# Fitting a minibinder to a VRR-NUC domain

How can a small protein cover exposed hydrocarbon when charged groups lie all around it? That was the problem posed by this site on a VRR-NUC domain-containing protein from Candidatus Scalindua sp. Leucine, isoleucine, methionine and proline sit among arginines and other polar residues, so a partner has to exclude water from the greasy parts without stranding the charges.

The target sequence: MKVEKNKLILSEAEIQHQIMEYLALIPKVVPKFWRQNTGAMKIEDRFIKFGETGTSDILGYMNDGKILAIEVKRPGENPTPEQLKFLRGIHKANGIAIIARRIEDVNMRLKMAGYLK

The starting binder, 71 residues long: QNEYGLSDEEIDDYATIMLGLIQVKPGDSEDDIDEEIEKAVNLVSMYDDDFTDSDKEELRKRLRAAVKAIQ

In silico complex, binder last:
């Protein structure tokens, strides 16, 4: 059933915050993580780009040194081609690439990768 | 790599990553789950020109198996 209730409808930013709170509870598994900012800004007559296009919303590293990248989406939203390409690159480099719409998605992927029991 | 269909490893990579897009909720039917799987497969097909019909079927199978494994 897809009946909407007048609560628990989270923005992408709220989901991201919940995931970061969860990661803070498992420092032995994910020693370091941070919010990655990307974008562009016009300063004077120049266009200044910061960050790489498609870079995931949360970056960090696992307790074994592998790169962690988490792309956060609301239910029903999908990664862009650039975001998917970034995640594939992380995964191909033996990093942990996750698309998550909720904490359970992160937890499941970390279990699948052997970091959690 | 890109000139032919995807390797088994590449399909497994997609299955691992795309599993995060498949929402399984209490009470979802097998048809609801299959619809989510098809959305994920079609998304890859839209983004990856090397993705053949055979690759679609294989990704579909691996996603279905992965969803059953986490239920």
């Amino acid at each position: 059933m897809k009946v909407e209730k007048n609560k628990l409808i989270l923005s992408e930013a709220e989901i991201q915050h919940q995931i970061m709170e969860y990661l803070a509870l498992i420092p032995k598994v994910v020693p370091k993580f941070w919010r990655q900012n990307t974008g562009a800004m016009k300063i004077e007559d120049r266009f200044i780009k910061f960050g790489e296009t498609g870079t995931s919303d949360i970056l960090g590293y696992m307790n074994d040194g592998k790169i962690l990248a988490i792309e956060v989406k609301r239910p029903g939203e999908n990664p862009t081609p650039e975001q998917l390409k970034f995640l594939r690159g992380i995964h191909k480099a033996n990093g942990i690439a996750i698309i998550a719409r909720r904490i359970e998605d992160v937890n499941m992927r970390l279990k699948m990768a052997g970091y959690l029991k | 790599q890109n000139e032919y269909g995807l390797s088994d490893e590449e399909i497994d990579d997609y299955a691992t990553i795309m599993l995060g897009l498949i929402q399984v909720k209490p009470g979802d039917s097998e048809d609801d789950i299959d619809e989510e799987i098809e959305k994920a497969v079609n998304l890859v097909s839209m983004y990856d020109d090397d993705f053949t019909d055979s690759d679609k079927e294989e990704l579909r199978k691996r996603l279905r198996a992965a969803v059953k494994a986490i239920q």

Every structure and effect described here was computed, and none was confirmed by experiment.

In the starting model, the binder's first helix lay across the site. I17 sat among target L87, R88, H91 and I99, while L21 reached target P79, I99 and R101. From the second helix, L43 and Y47 met the target loop around P79, and from the third, I70 touched target M108. Throughout, residues numbered above 71 belong to the target and the others to the binder. Each trial mutated the best design so far, called the parent.

## The first helix and the loop beyond it

Trial 1 combined M18F and L19Y, and the modelled interaction got much weaker. In the parent, M18 rested on target L84, and L19 on M108 and M112. The variant could not be placed reliably on the target. Rigid aromatic rings may have been too bulky here, although the two mutations were not tested separately.

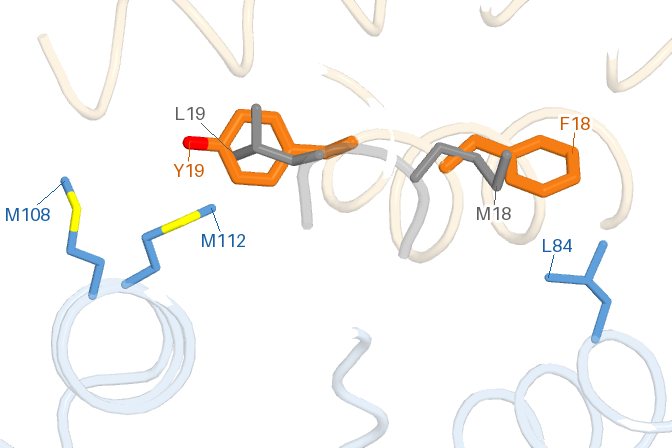
M18F and L19Y near target L84, M108 and M112, with old side chains in gray, new ones in orange and target residues in blue. The close-ups each come from a single predicted structure, whose polar contacts are dashed; the description keeps to bonds found in a majority of the models.

In trial 2, I17N with L19F was predicted to weaken binding greatly. I17 had been tucked against target L87, R88, H91 and I99, and no dependable bound arrangement emerged for the variant. Burying an asparagine amide without hydrogen-bond partners is costly, which offers one explanation. The ring at position 19, where leucine had met the target methionines, offers another.

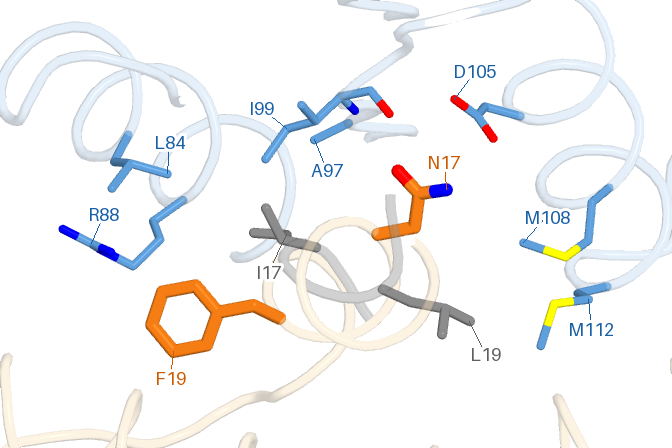
I17N and L19F, with target residues including R88, I99, M108 and M112.

Trial 3 paired L21E with Q23K and was predicted to be very harmful. L21 had nestled against target P79, I99 and R101, making a backbone hydrogen bond to R101, while Q23 leaned on the same arginine from the following loop. Where the variant would sit was uncertain. Plausibly, glutamate brought charge onto a nonpolar patch, lysine was repelled by the arginine, or both.

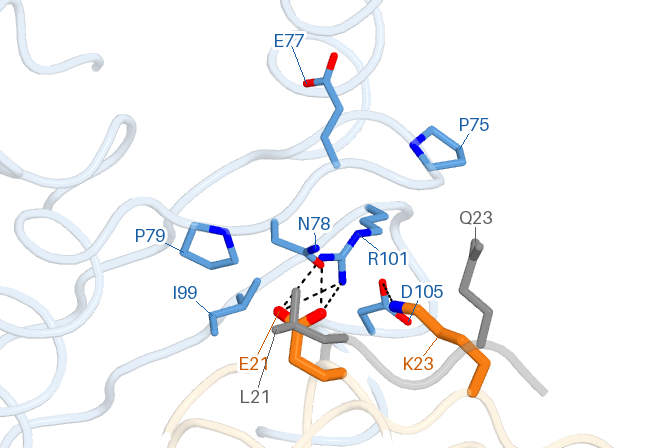
L21E and Q23K, with target residues including P79, I99 and R101.

Trial 4 made D28V, farther along that binder loop, and was predicted to strengthen binding. Neither aspartate nor valine kept up any contact with the target, but Q23 gained a hydrogen bond to target R102. The effect may therefore have been indirect, through the loop's shape or charge. The D28V design became the parent.

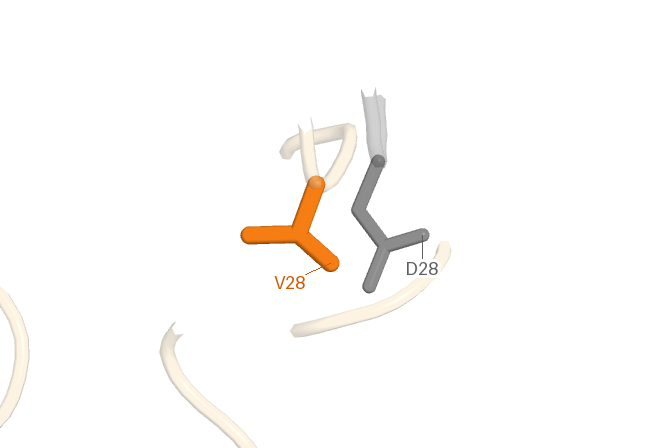
D28V in a binder loop, with no target residue near enough to be drawn.

## Around target H91 and the binder's second helix

With T16Q in trial 5, the modelled interaction got far weaker. Threonine in the first helix had lain against target H91. Glutamine gave up that contact and made a backbone hydrogen bond with R109, while neighbouring I17 lost its contact with R88. The longer polar side chain may have disturbed the seating of the helix.

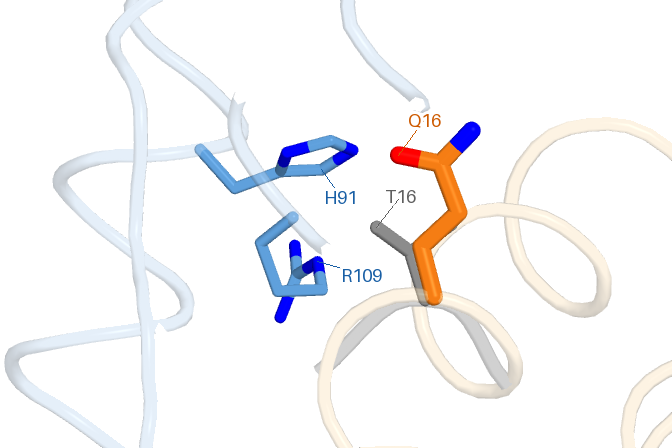
T16Q beside target H91 and R109.

Trial 6 put M46K into the second helix, a mutation predicted to be very harmful. Neither residue touched the target consistently, so the contacts did not explain the result. A new charge can affect the binder's own fold, but that remained conjecture.

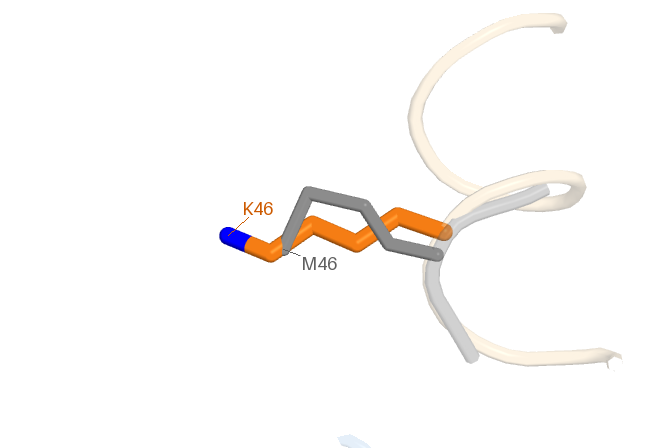
M46K, with no target residue within drawing distance.

D13P, in trial 7, was predicted to weaken binding sharply. Aspartate had both touched target H91 and hydrogen-bonded to it, whereas the proline variant had no trustworthy placement. Proline lacks the backbone amide hydrogen that a helix normally uses, so it probably distorted the first helix.

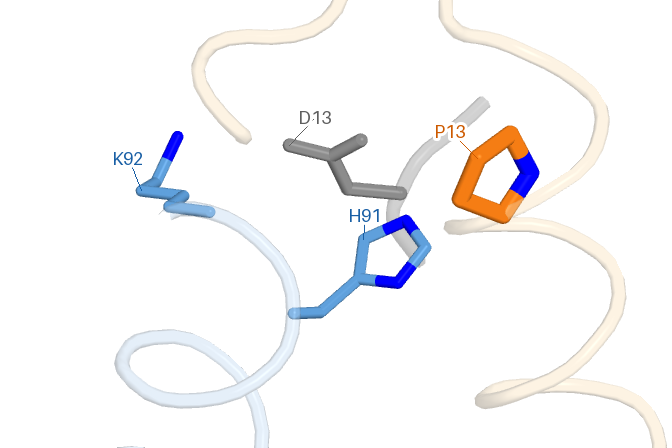
D13P laid onto the parent's pose, near target H91 and K92.

## The methionine patch

Trial 8 joined L19I to V44A, and the pair was predicted to be harmless, leaving the modelled interaction about the same. L19 touched target M112 in this parent, while isoleucine only grazed M108, R109 and M112. T16 gained a backbone hydrogen bond to R109. Position 44, in the second helix, had no lasting target contact before or after. The parent was kept.

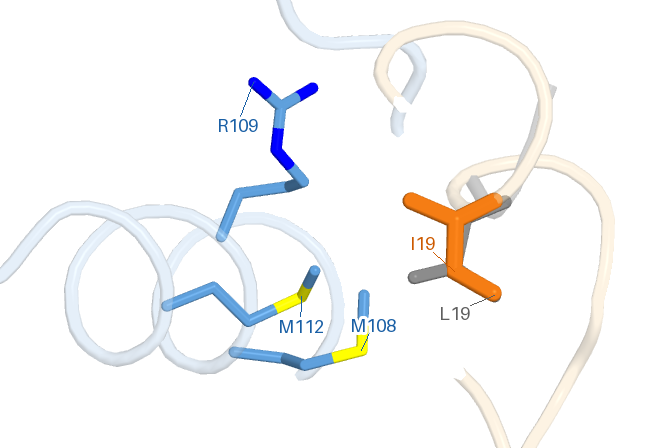
L19I near target M108, R109 and M112.

In trial 9, L19I alone made the modelled interaction stronger. Isoleucine now settled against both target M108 and M112, and T16 again gained its backbone hydrogen bond to R109. Moving the side chain's branch closer to the backbone apparently suited these flexible, nonpolar methionines. Comparison with trial 8 suggested that V44A had cancelled the benefit, perhaps by loosening the binder's own packing. L19I joined D28V in the parent.

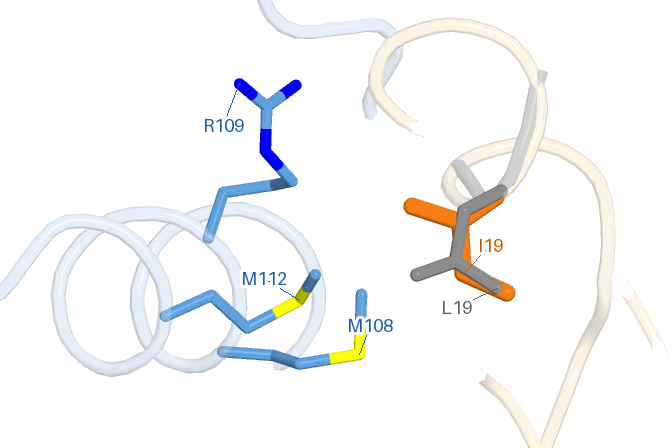
L19I as a single mutation, with target M108, R109 and M112.

## The target helix bearing R88

Trial 10 tried I17V, which was predicted to be harmful. Valine, one carbon smaller, kept target L87, R88 and I99 but exchanged H91 for L84, and binder I19 picked up R109. Reaching the histidine from position 17 may have mattered in this particular parent, which stayed unchanged.

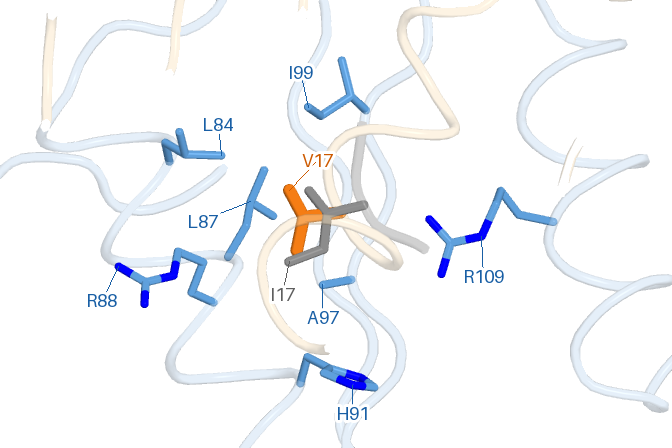
I17V among target residues including L84, L87, R88, H91 and I99.

D13E and Y14R came together in trial 11 and were predicted to weaken binding severely. In the parent, D13 hydrogen-bonded to target H91, and Y14 both lay against R88 and hydrogen-bonded to it. The variant's position could not be established. Arginine facing arginine suggests repulsion, but the longer acid at position 13 could also have contributed.

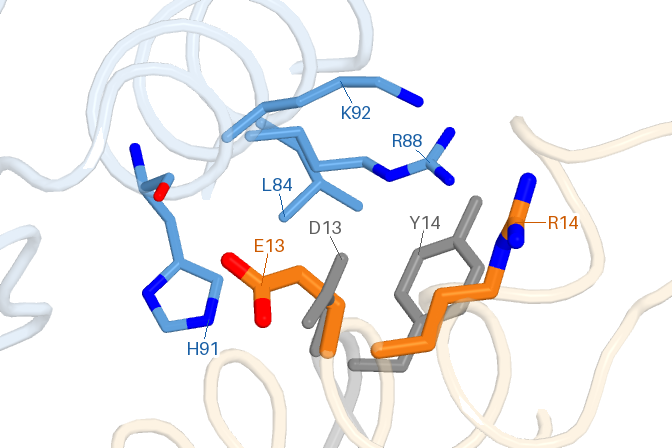
D13E and Y14R laid onto the parent's pose, with target L84, R88, H91 and K92.

## The target loop around P79

Trial 12 introduced L43I in the second helix, and the modelled interaction got weaker. Leucine had covered target N78 and P79, while isoleucine reached only N78. The two side chains contain the same atoms, so shape, or isoleucine's lower preference for helices, was the likely cause.

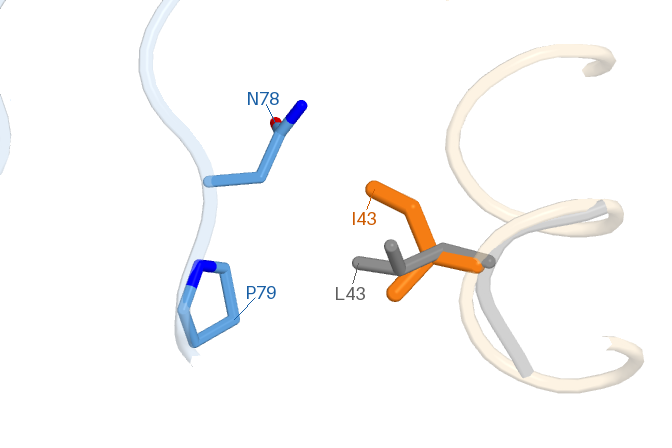
L43I beside target N78 and P79.

L21V, the mutation in trial 13, was predicted to be very harmful. Leucine had bridged target P79 and I99 alongside the backbone hydrogen bond to R101. With valine, the model found no convincing way to dock the binder. Being nonpolar was apparently insufficient here, and leucine's reach may have been needed too.

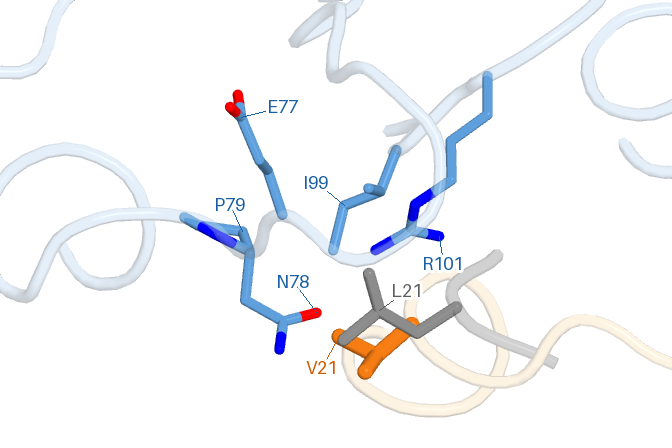
L21V with target E77, N78, P79, I99 and R101.

In trial 14, L43V was predicted to weaken binding. Like isoleucine, valine held on to target N78 and lost P79. Both replacements branch at the first side-chain carbon, which suggested that leucine's more distant branch fitted better between the helix and this loop.

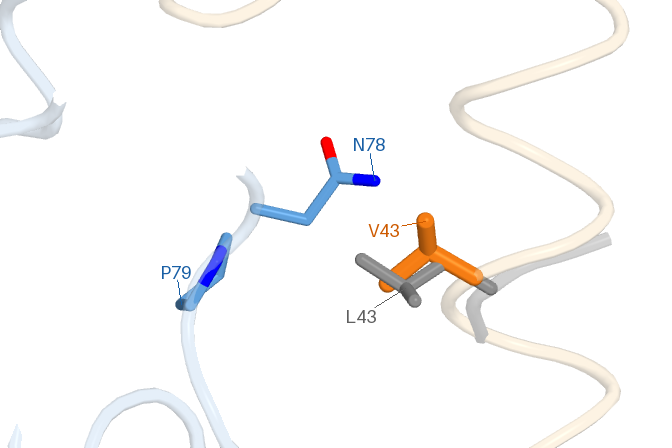
L43V beside target N78 and P79.

## The surface from H91 to I99

Trial 15 combined D13A with K25R, and the pair was predicted to be helpful. Alanine still touched target H91, and the hydrogen bond to that histidine passed to binder D12. I17 gained target A97 and no longer touched H91. In the loop, position 25 only brushed R102, whether lysine or arginine. Alanine's strong preference for helices is a plausible explanation, but neither mutation was isolated. Both were carried into the parent.

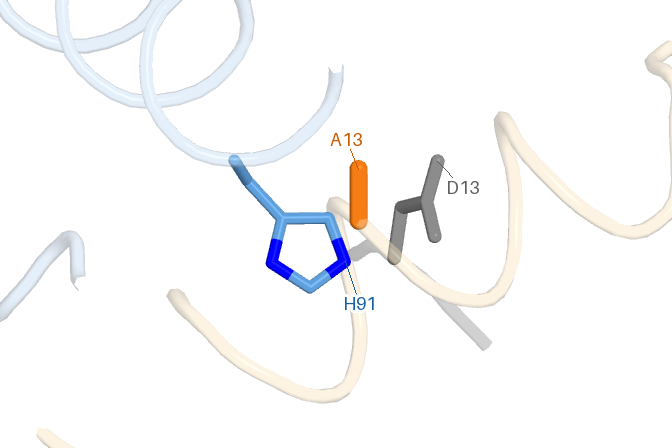
D13A beside target H91.

Trial 16 made I17V with E38D, and the modelled interaction was essentially unchanged. Valine retained target L87, R88 and I99 and traded A97 for L84. Binder E9 gained K92, and A13 shifted from H91 to R88. Neither acid at position 38, in the second helix, engaged the target steadily. The parent stayed.

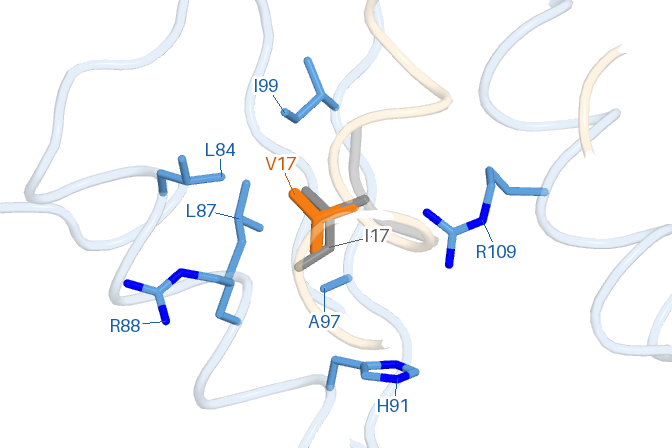
I17V with target residues including L84, L87, R88, A97 and I99.

On its own in trial 17, I17V was predicted to be harmless, though no improvement, and it was not adopted. Valine made the same trade of A97 for L84. E9 again reached target K92 and A13 reached R88, while L43 lost P79, a loss evidently tolerable in this setting. The contrast with trial 10 showed how a mutation's effect can depend on its parent. Perhaps shortening I17 cost less once it no longer had an H91 contact to lose.

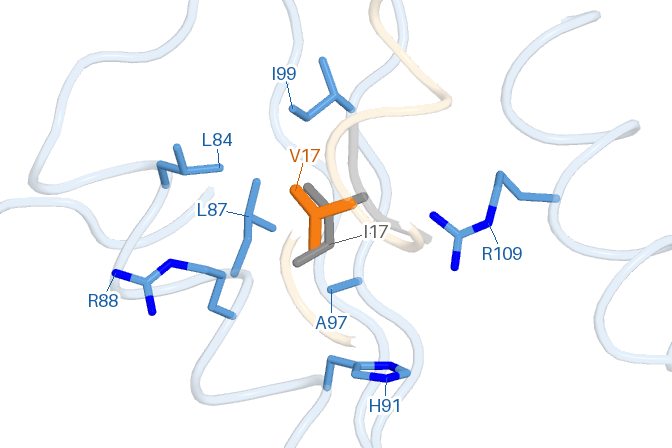
I17V as a single mutation, among target residues including L87, R88, H91 and I99.

## The flanks of the interface

Trial 18 brought in L43Y and D48L, and the modelled interaction became much weaker. Tyrosine replaced leucine's packing on target N78 and P79 with a hydrogen bond to the P79 backbone and a contact with L84. In the binder loop, D48 had only skimmed R88, whereas leucine lay against P81, L84 and K85.

The first helix changed partners too. G20 gained a backbone hydrogen bond to target R101, L21 reached N78, and Q23 reached R101. However, Y14 and M18 lost L84, and I17 lost I99. The new side chains may have competed for L84 and displaced more valuable packing at the centre.

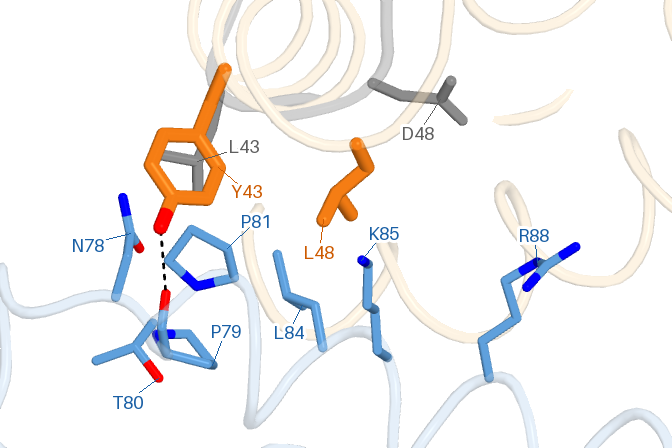
L43Y and D48L, with target residues including N78, P79, P81, L84 and K85.

In trial 19, I70V was predicted to leave binding about the same. Valine in the third helix touched target M108 and M112 just as isoleucine had, so the extra carbon seemed dispensable. The parent was retained.

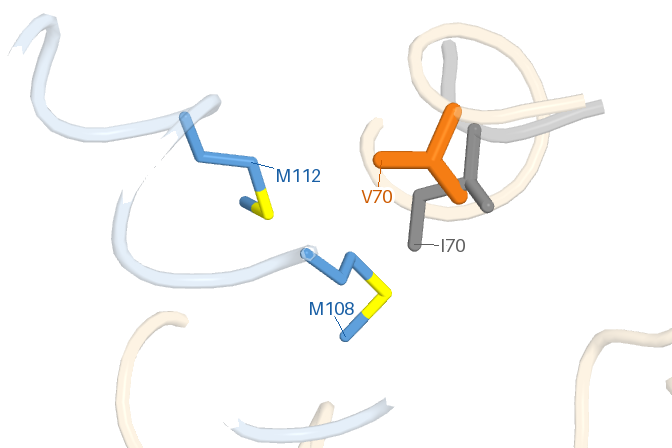
I70V beside target M108 and M112.

## The whole interface

The best design overall came from trial 15 and carried D13A, L19I, K25R and D28V. Its modelled interaction was far stronger than that of the starting design, and its interface was predicted with confidence.

The final sequence: QNEYGLSDEEIDAYATIMIGLIQVRPGVSEDDIDEEIEKAVNLVSMYDDDFTDSDKEELRKRLRAAVKAIQ

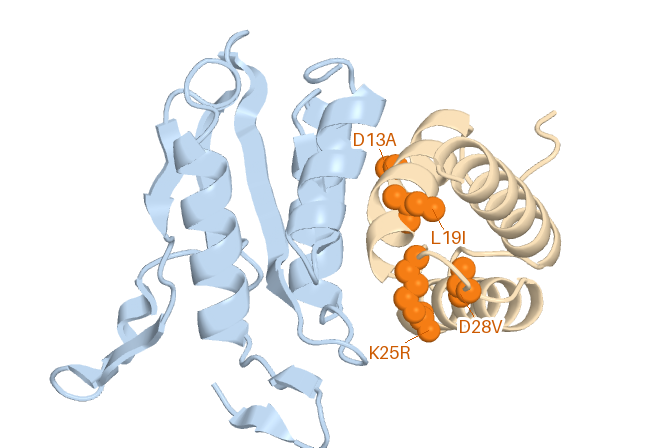
The final complex, with the target in pale blue, the binder in pale orange and side chains that differ from the start as orange spheres.

What did this target want from a binder? The predictions favored an intact first helix with aliphatic side chains at the centre. That meant leucine at 21 against target P79 and I99, and isoleucine at 17 against L87, R88, A97 and I99, with valine tolerated in only one of the parents tested. Isoleucine was preferred at 19, although its methionine contacts did not persist in the final model. There, position 70 covered M108 and M112, and either isoleucine or valine served. On the other flank, the predictions favored leucine at 43 against N78 and P79. Nearby, M18 met L84 and Y47 hydrogen-bonded to the P79 backbone, though neither was tested alone.

Around the polar rim, the favored design placed compact A13 and T16 against target H91, with D12 supplying a hydrogen bond. Y14 paired with R88, and E10 formed a salt bridge with K92. Away from the contact surface, the predictions preferred valine to aspartate at 28 and methionine to lysine at 46.

They argued against proline at 13, glutamine at 16, valine at 21, and isoleucine or valine at 43. Paired mutations gave less specific warnings against aromatic rings at 18 and 19, polar groups at 17 and 21, positive charges facing target arginines, and extra bulk near L84. Overall, the predictions favored closely fitted nonpolar side chains at the centre, with complementary polar partners around the edge.